Shaping a minibinder against a YozE SAM-like domain-containing protein

The target, a YozE SAM-like domain-containing protein: MGYTIGYKEVIKLKKTPALSFYEWLVLFRGVDRPIGDLAQDALRDPDFPKHKNFEEIRDHLQAKHASQEALKTLDDSYVYYKLDELL

The starting binder, 85 residues long: MEEEEEIKAIIAALNSLIEKLLEYIREYGGGGEEERYEEKVEQLRKIKEEVENIGDEEEYPRDIGEVIDAVFSIARELLRRRRRQ

The site on the target is largely hydrophobic, running from Phe28, Val31 and Ile35 to Tyr80, Leu83, Leu86 and Leu87, with charged Arg29, Arg33 and Asp84 alongside. The binder meets it with its first and third helices and serves as the current lead until a variant surpasses it. All structures and binding effects here come from computation, not measurement.

1. Is the I10M, E23M variant predicted to bind more tightly than the current lead? Yes, it is. On the binder's first helix, Ile10 rests on target Phe28, whereas the longer, flexible methionine reaches Leu27 too. Position 23 makes no steady contact either way, so that reach is the likelier explanation, although binder Phe72 loses its hold on Phe28. Both changes carry forward.

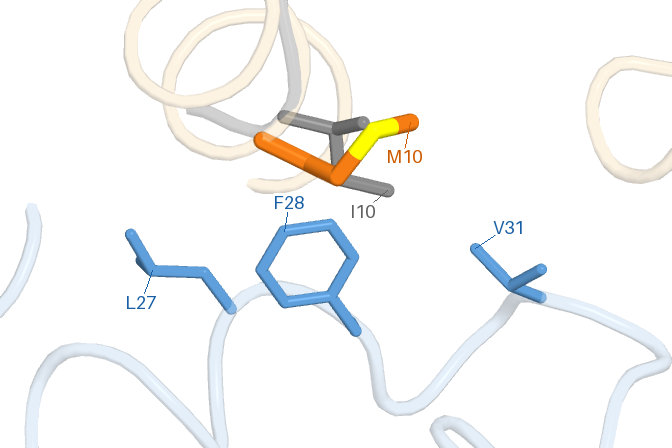
I10M near target Leu27, Phe28 and Val31, with the old binder laid onto the new pose, the old side chain gray, the new one orange and target residues blue. Each close-up shows one of several predicted models, with close polar atoms joined by dashes; some don't hold up in repeat predictions, and the text doesn't count them.

2. Does M10Y with R76W weaken or strengthen the modelled association? It weakens it greatly. Tyr10 adds target Val31 to methionine's contacts. On the third helix, Trp76 keeps arginine's hydrogen bond to target Tyr80 and adds the target's Asp76 and Val79. But the pose shifts, suggesting that these bulky rings fit only by displacing the binder.

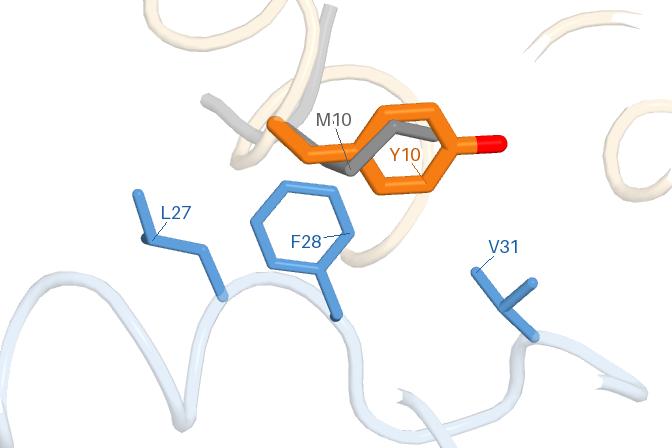
M10Y beside target Leu27, Phe28 and Val31.

3. Judge the E5W, L17F variant: does predicted binding drop? Yes, it drops. Position 5 has no steady contact before or after. Phe17 keeps leucine's contact with target Leu83 and also meets Asp84. A greasy ring may be a poor neighbor for that carboxylate, though Trp5 could also contribute.

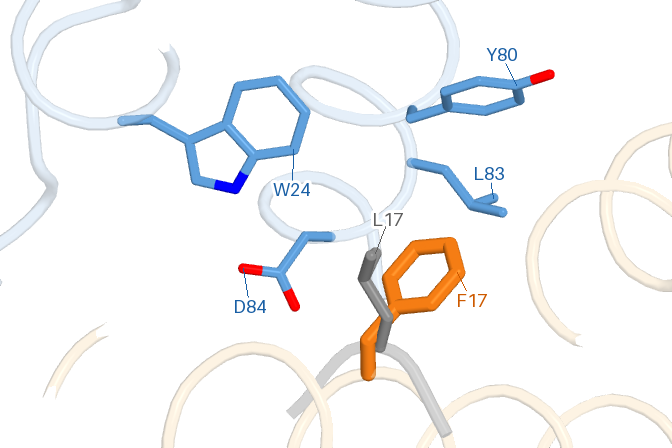
L17F among target Trp24, Tyr80, Leu83 and Asp84.

4. May I ask whether M1S with L21M is bad news for predicted binding? No, it is good news. Position 1 stays clear of the target, and Met21 lies against target Leu83 as leucine does. Binder Ala75 even loses touch with target Tyr80, so the contacts do not explain the gain. This variant becomes the current lead.

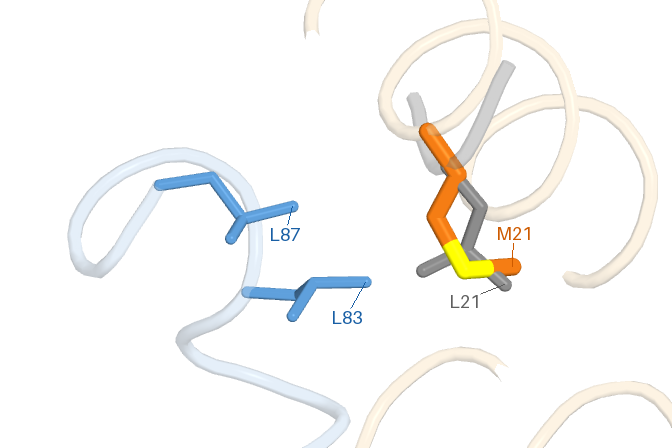
L21M near target Leu83 and Leu87.

5. Which way does L14E with L79W shift expected affinity? Sharply downward. In the current lead, Leu14 sits against target Phe28, and Leu79 nestles among target Leu83, Leu86 and Leu87. The variant has no reliable docked arrangement. A charge facing an aromatic patch, or an oversized ring among leucines, could be responsible.

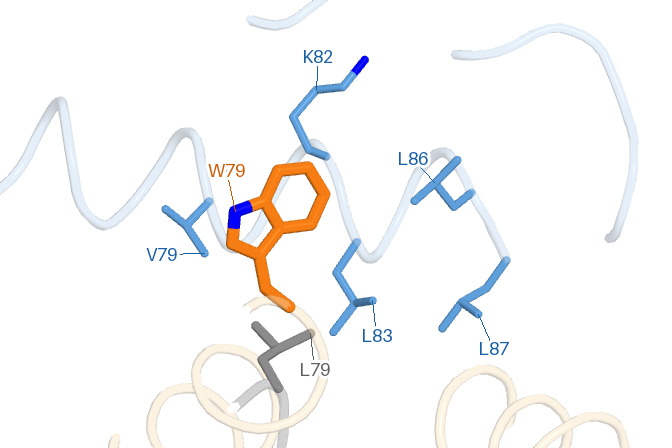
L79W with target Val79, Lys82, Leu83, Leu86 and Leu87.

6. True or false: I47L with D69Q strengthens computed binding? True, it improves. Position 47, on the second helix, makes no steady target contact. Gln69 replaces aspartate's salt bridge to target Arg33 with a hydrogen bond, while binder Asp63 gains a salt bridge to that arginine. Giving Arg33 both partners may explain the gain. Both changes join the current lead.

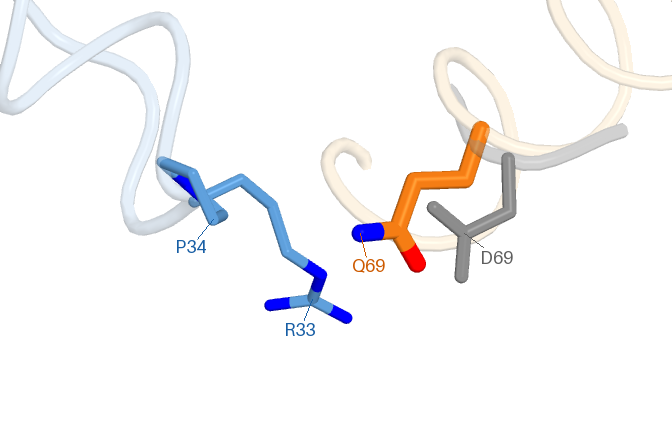
D69Q beside target Arg33 and Pro34.

7. Is the L14Y, L79R variant expected to bind more tightly than the current lead? No, far more weakly, and its placement is uncertain. Tyrosine may be too large for Leu14's place on target Phe28, while arginine brings a charge to the position facing the target's leucine cluster.

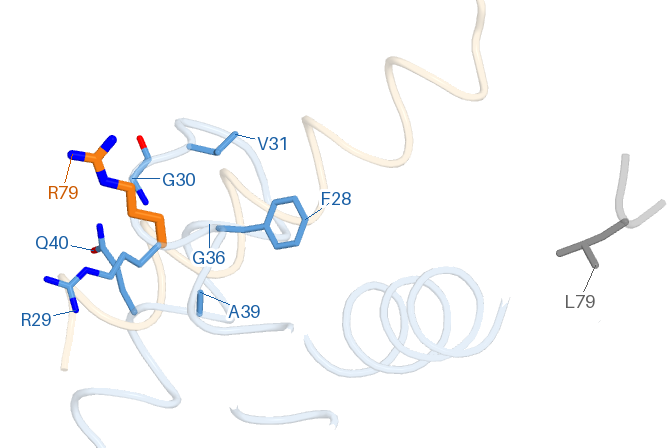
L79R, with the variant laid onto the earlier design's pose and target residues including Phe28, Arg29, Gly30 and Val31 drawn.

8. Does D56N with I64L weaken or strengthen the predicted association? It does neither. Loop position 56 stays out of contact, and Leu64 merely brushes target Val31, which isoleucine does not steadily reach. Binder Leu17 gains target Tyr80 while binder Met10 loses Leu27, perhaps an even trade. Neither change is kept.

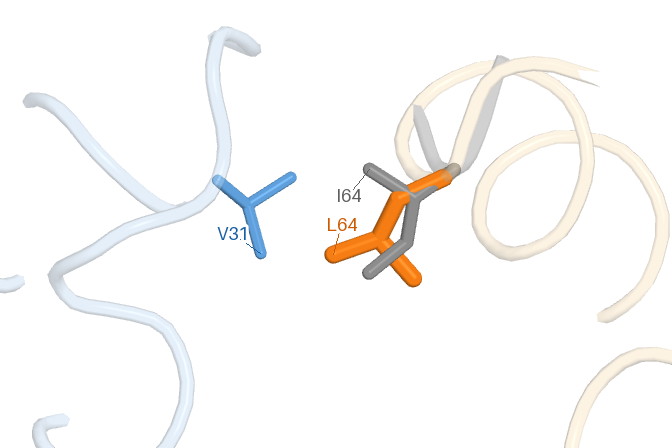
I64L near target Val31.

9. Judge M10A with N15D: does modelled binding drop? Yes, steeply. Ala10 makes a backbone hydrogen bond to target Leu27 but gives up methionine's packing on Leu27 and Phe28, and binder Leu14 also leaves Phe28. Position 15 has no steady contact in either form, so lost hydrophobic cover is the likelier cause.

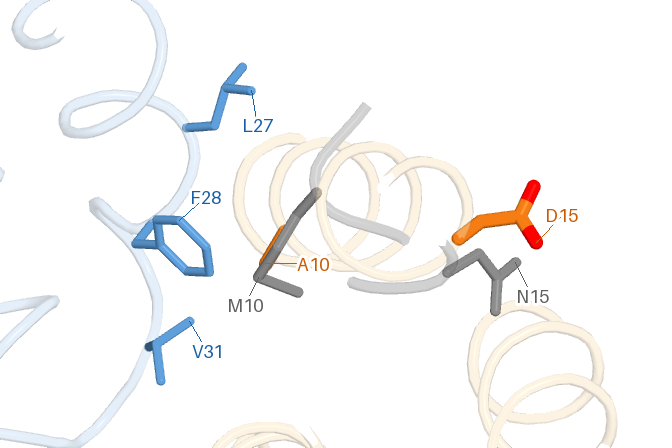
The M10A, N15D variant near target Leu27, Phe28 and Val31.

10. Is M10A with R82I bad news for expected binding? Yes, very bad news. Ala10 touches target Phe28 and hydrogen-bonds to the Leu27 backbone, but lacks methionine's reach. Binder Arg82, on the third helix, hydrogen-bonds to the backbone of target Leu86 and leans on Leu87; isoleucine only rests against Leu86. Both ends of the interface probably suffer.

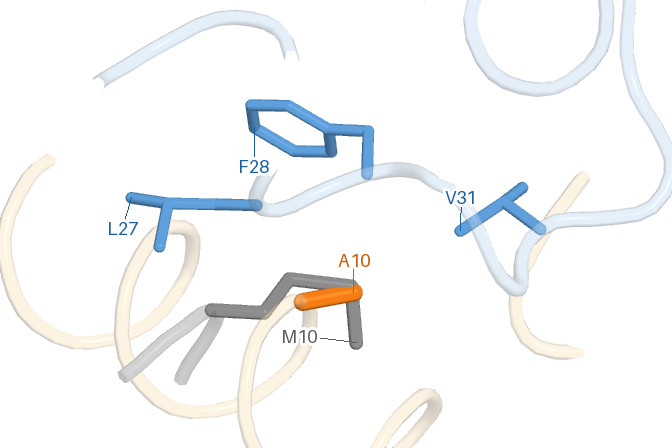
M10A beside target Leu27, Phe28 and Val31.

11. In which direction does E66Y with R82F move predicted affinity? Far downward. Tyr66 only grazes target Arg33, as glutamate does, while Phe82 loses arginine's hold on target Leu86 and Leu87. Binder Asp63 and Gln69 also give up their salt bridge and packing, respectively, with Arg33. New contacts from binder Tyr60 apparently cannot compensate.

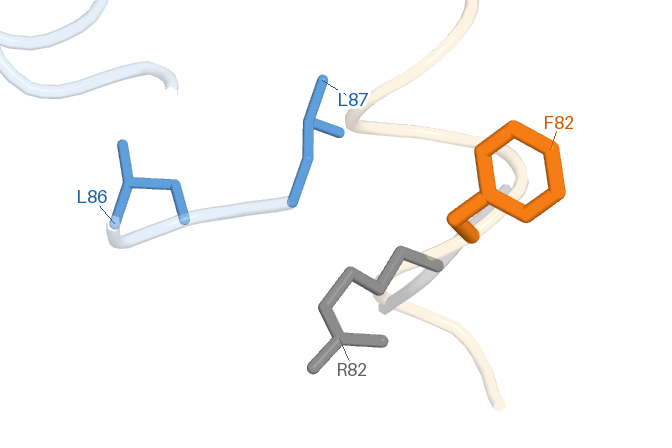
R82F near target Leu86 and Leu87.

12. True or false: I68S with A75Q strengthens modelled binding? False; it becomes much weaker, with no dependable pose. On the current lead's third helix, Ile68 covers target Phe28 and Val31, and Ala75 fits against Leu83. Serine probably removes needed hydrophobic bulk, while glutamine may crowd a close fit with a polar group.

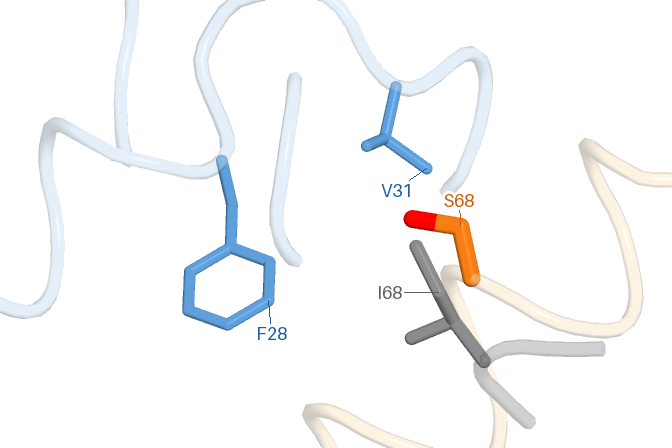
I68S near target Phe28 and Val31, with the variant laid onto the earlier design's pose.

13. Is the E6L, L14N variant predicted to bind more tightly than the current lead? No, far less tightly, and it finds no convincing position. Leucine cannot form Glu6's salt bridge with target Arg29, and polar asparagine seems ill suited to Leu14's place on target Phe28. Either could account for the loss.

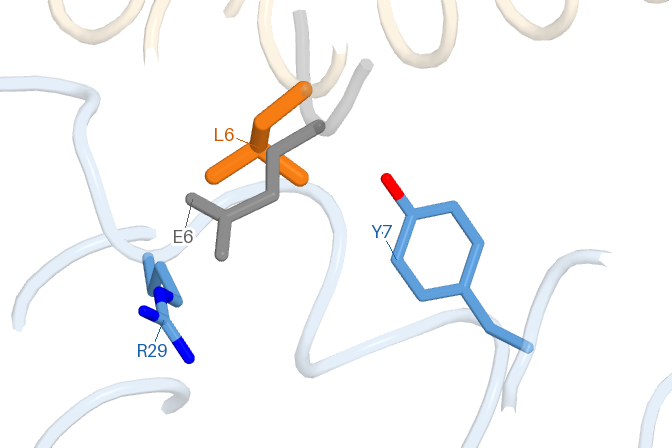
E6L near target Tyr7 and Arg29, with the variant laid onto the earlier design's pose.

14. Does M10V with L78V weaken or strengthen the computed association? It weakens it severely. Val10 keeps target Phe28 but loses Leu27, and binder Leu14 slips off Phe28. Position 78 only skims target Leu87 either way. Short reach at position 10 is a plausible cause, though valine also suits helices less well than either original residue.

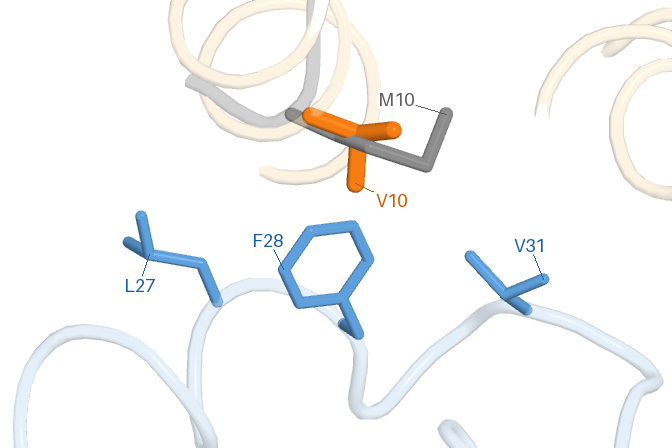
M10V near target Leu27, Phe28 and Val31, with the old binder laid onto the new pose.

15. Judge A13I with F72Y: does expected binding drop? Yes, by a wide margin. Ile13 presses on target Trp24, which alanine hardly reaches. Binder Phe72 spans target Phe28, Ile35 and Tyr80, but tyrosine keeps only Tyr80. The pose moves and binder Met10, Leu14 and Met21 lose contacts, suggesting little room for the larger side chain, the added hydroxyl, or both.

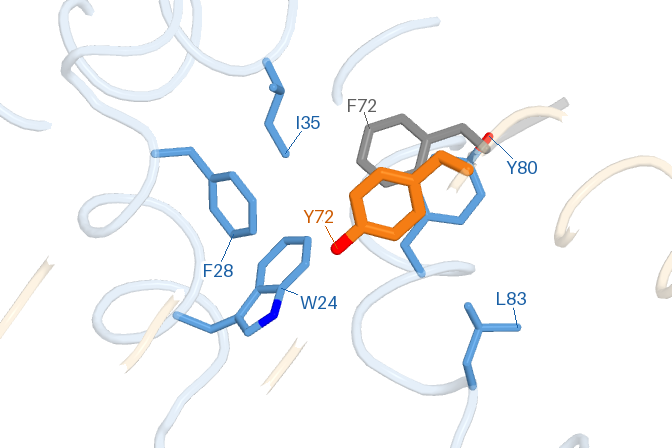
F72Y among target Trp24, Phe28, Ile35, Tyr80 and Leu83.

16. Is L79A with R82I bad news for predicted binding? Yes, seriously so. Ala79 gives up target Leu83, Leu86 and Leu87 for a faint touch on the target's Val79. Ile82 lacks arginine's hydrogen bond and just grazes Leu83 and Leu86. The shorter side chains probably leave the leucine cluster poorly covered.

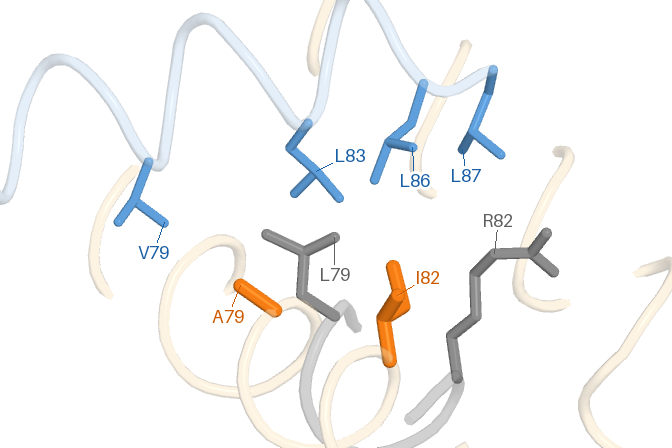
L79A and R82I near target Val79, Leu83, Leu86 and Leu87.

17. Which way does L78D with R82Q shift modelled affinity? Steeply downward, with no trustworthy pose. Aspartate puts a charge where Leu78 brushes target Leu87 and may destabilize the helix. Glutamine can donate hydrogen bonds, but may be too short to reproduce Arg82's bond to the backbone of target Leu86.

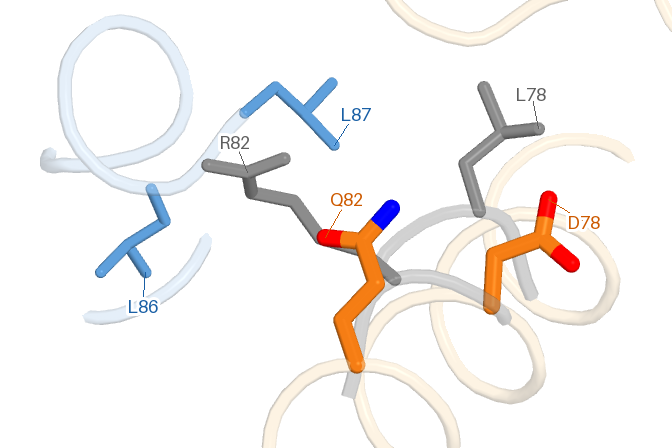
R82Q and L78D near target Leu86 and Leu87, with the variant laid onto the earlier design's pose.

The best design is the one from trial 6, carrying M1S, I10M, L21M, E23M, I47L and D69Q. Its interface is modelled with confidence, and it is predicted to bind far better than the start.

Its sequence: SEEEEEIKAMIAALNSLIEKMLMYIREYGGGGEEERYEEKVEQLRKLKEEVENIGDEEEYPRDIGEVIQAVFSIARELLRRRRRQ

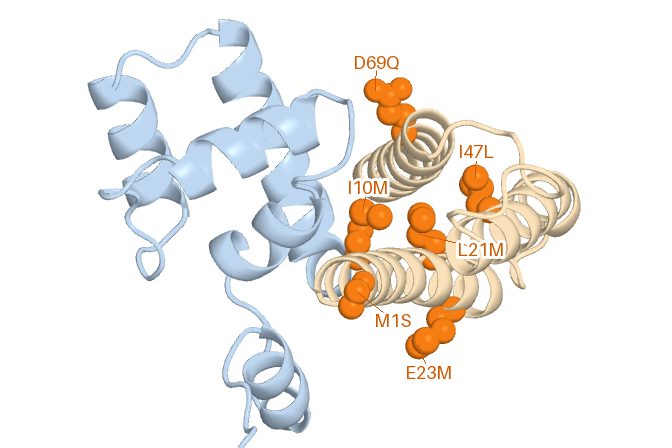
The whole final complex, with the target pale blue, the binder pale orange and side chains that differ from the start as orange spheres.

What, then, does this target want? Because every change comes paired with another, preferences at single positions remain inferences. The predictions favor well-fitted hydrophobic cover on two patches. Around target Leu27, Phe28, Val31 and Ile35, that means the binder's long, flexible Met10, aliphatic Leu14 and Ile68, and aromatic Phe72. Along target Leu83, Leu86 and Leu87, it means the binder's Leu17, Met21, Tyr24, small Ala75 and Leu79.

At the rim, the predictions favor matched polar partners: binder Glu6 for target Arg29, Asp63 and Gln69 for Arg33, Lys20 for Asp84, Arg76 for Tyr80, and Arg82 for the Leu86 backbone. They argue against shortening binder positions 10 or 79, placing bulky rings at 10, 14, 17, 76 or 79, putting polar groups on the hydrophobic face, and replacing Arg82. Extra contacts alone do not promise better predicted binding, especially when they come with a shifted pose.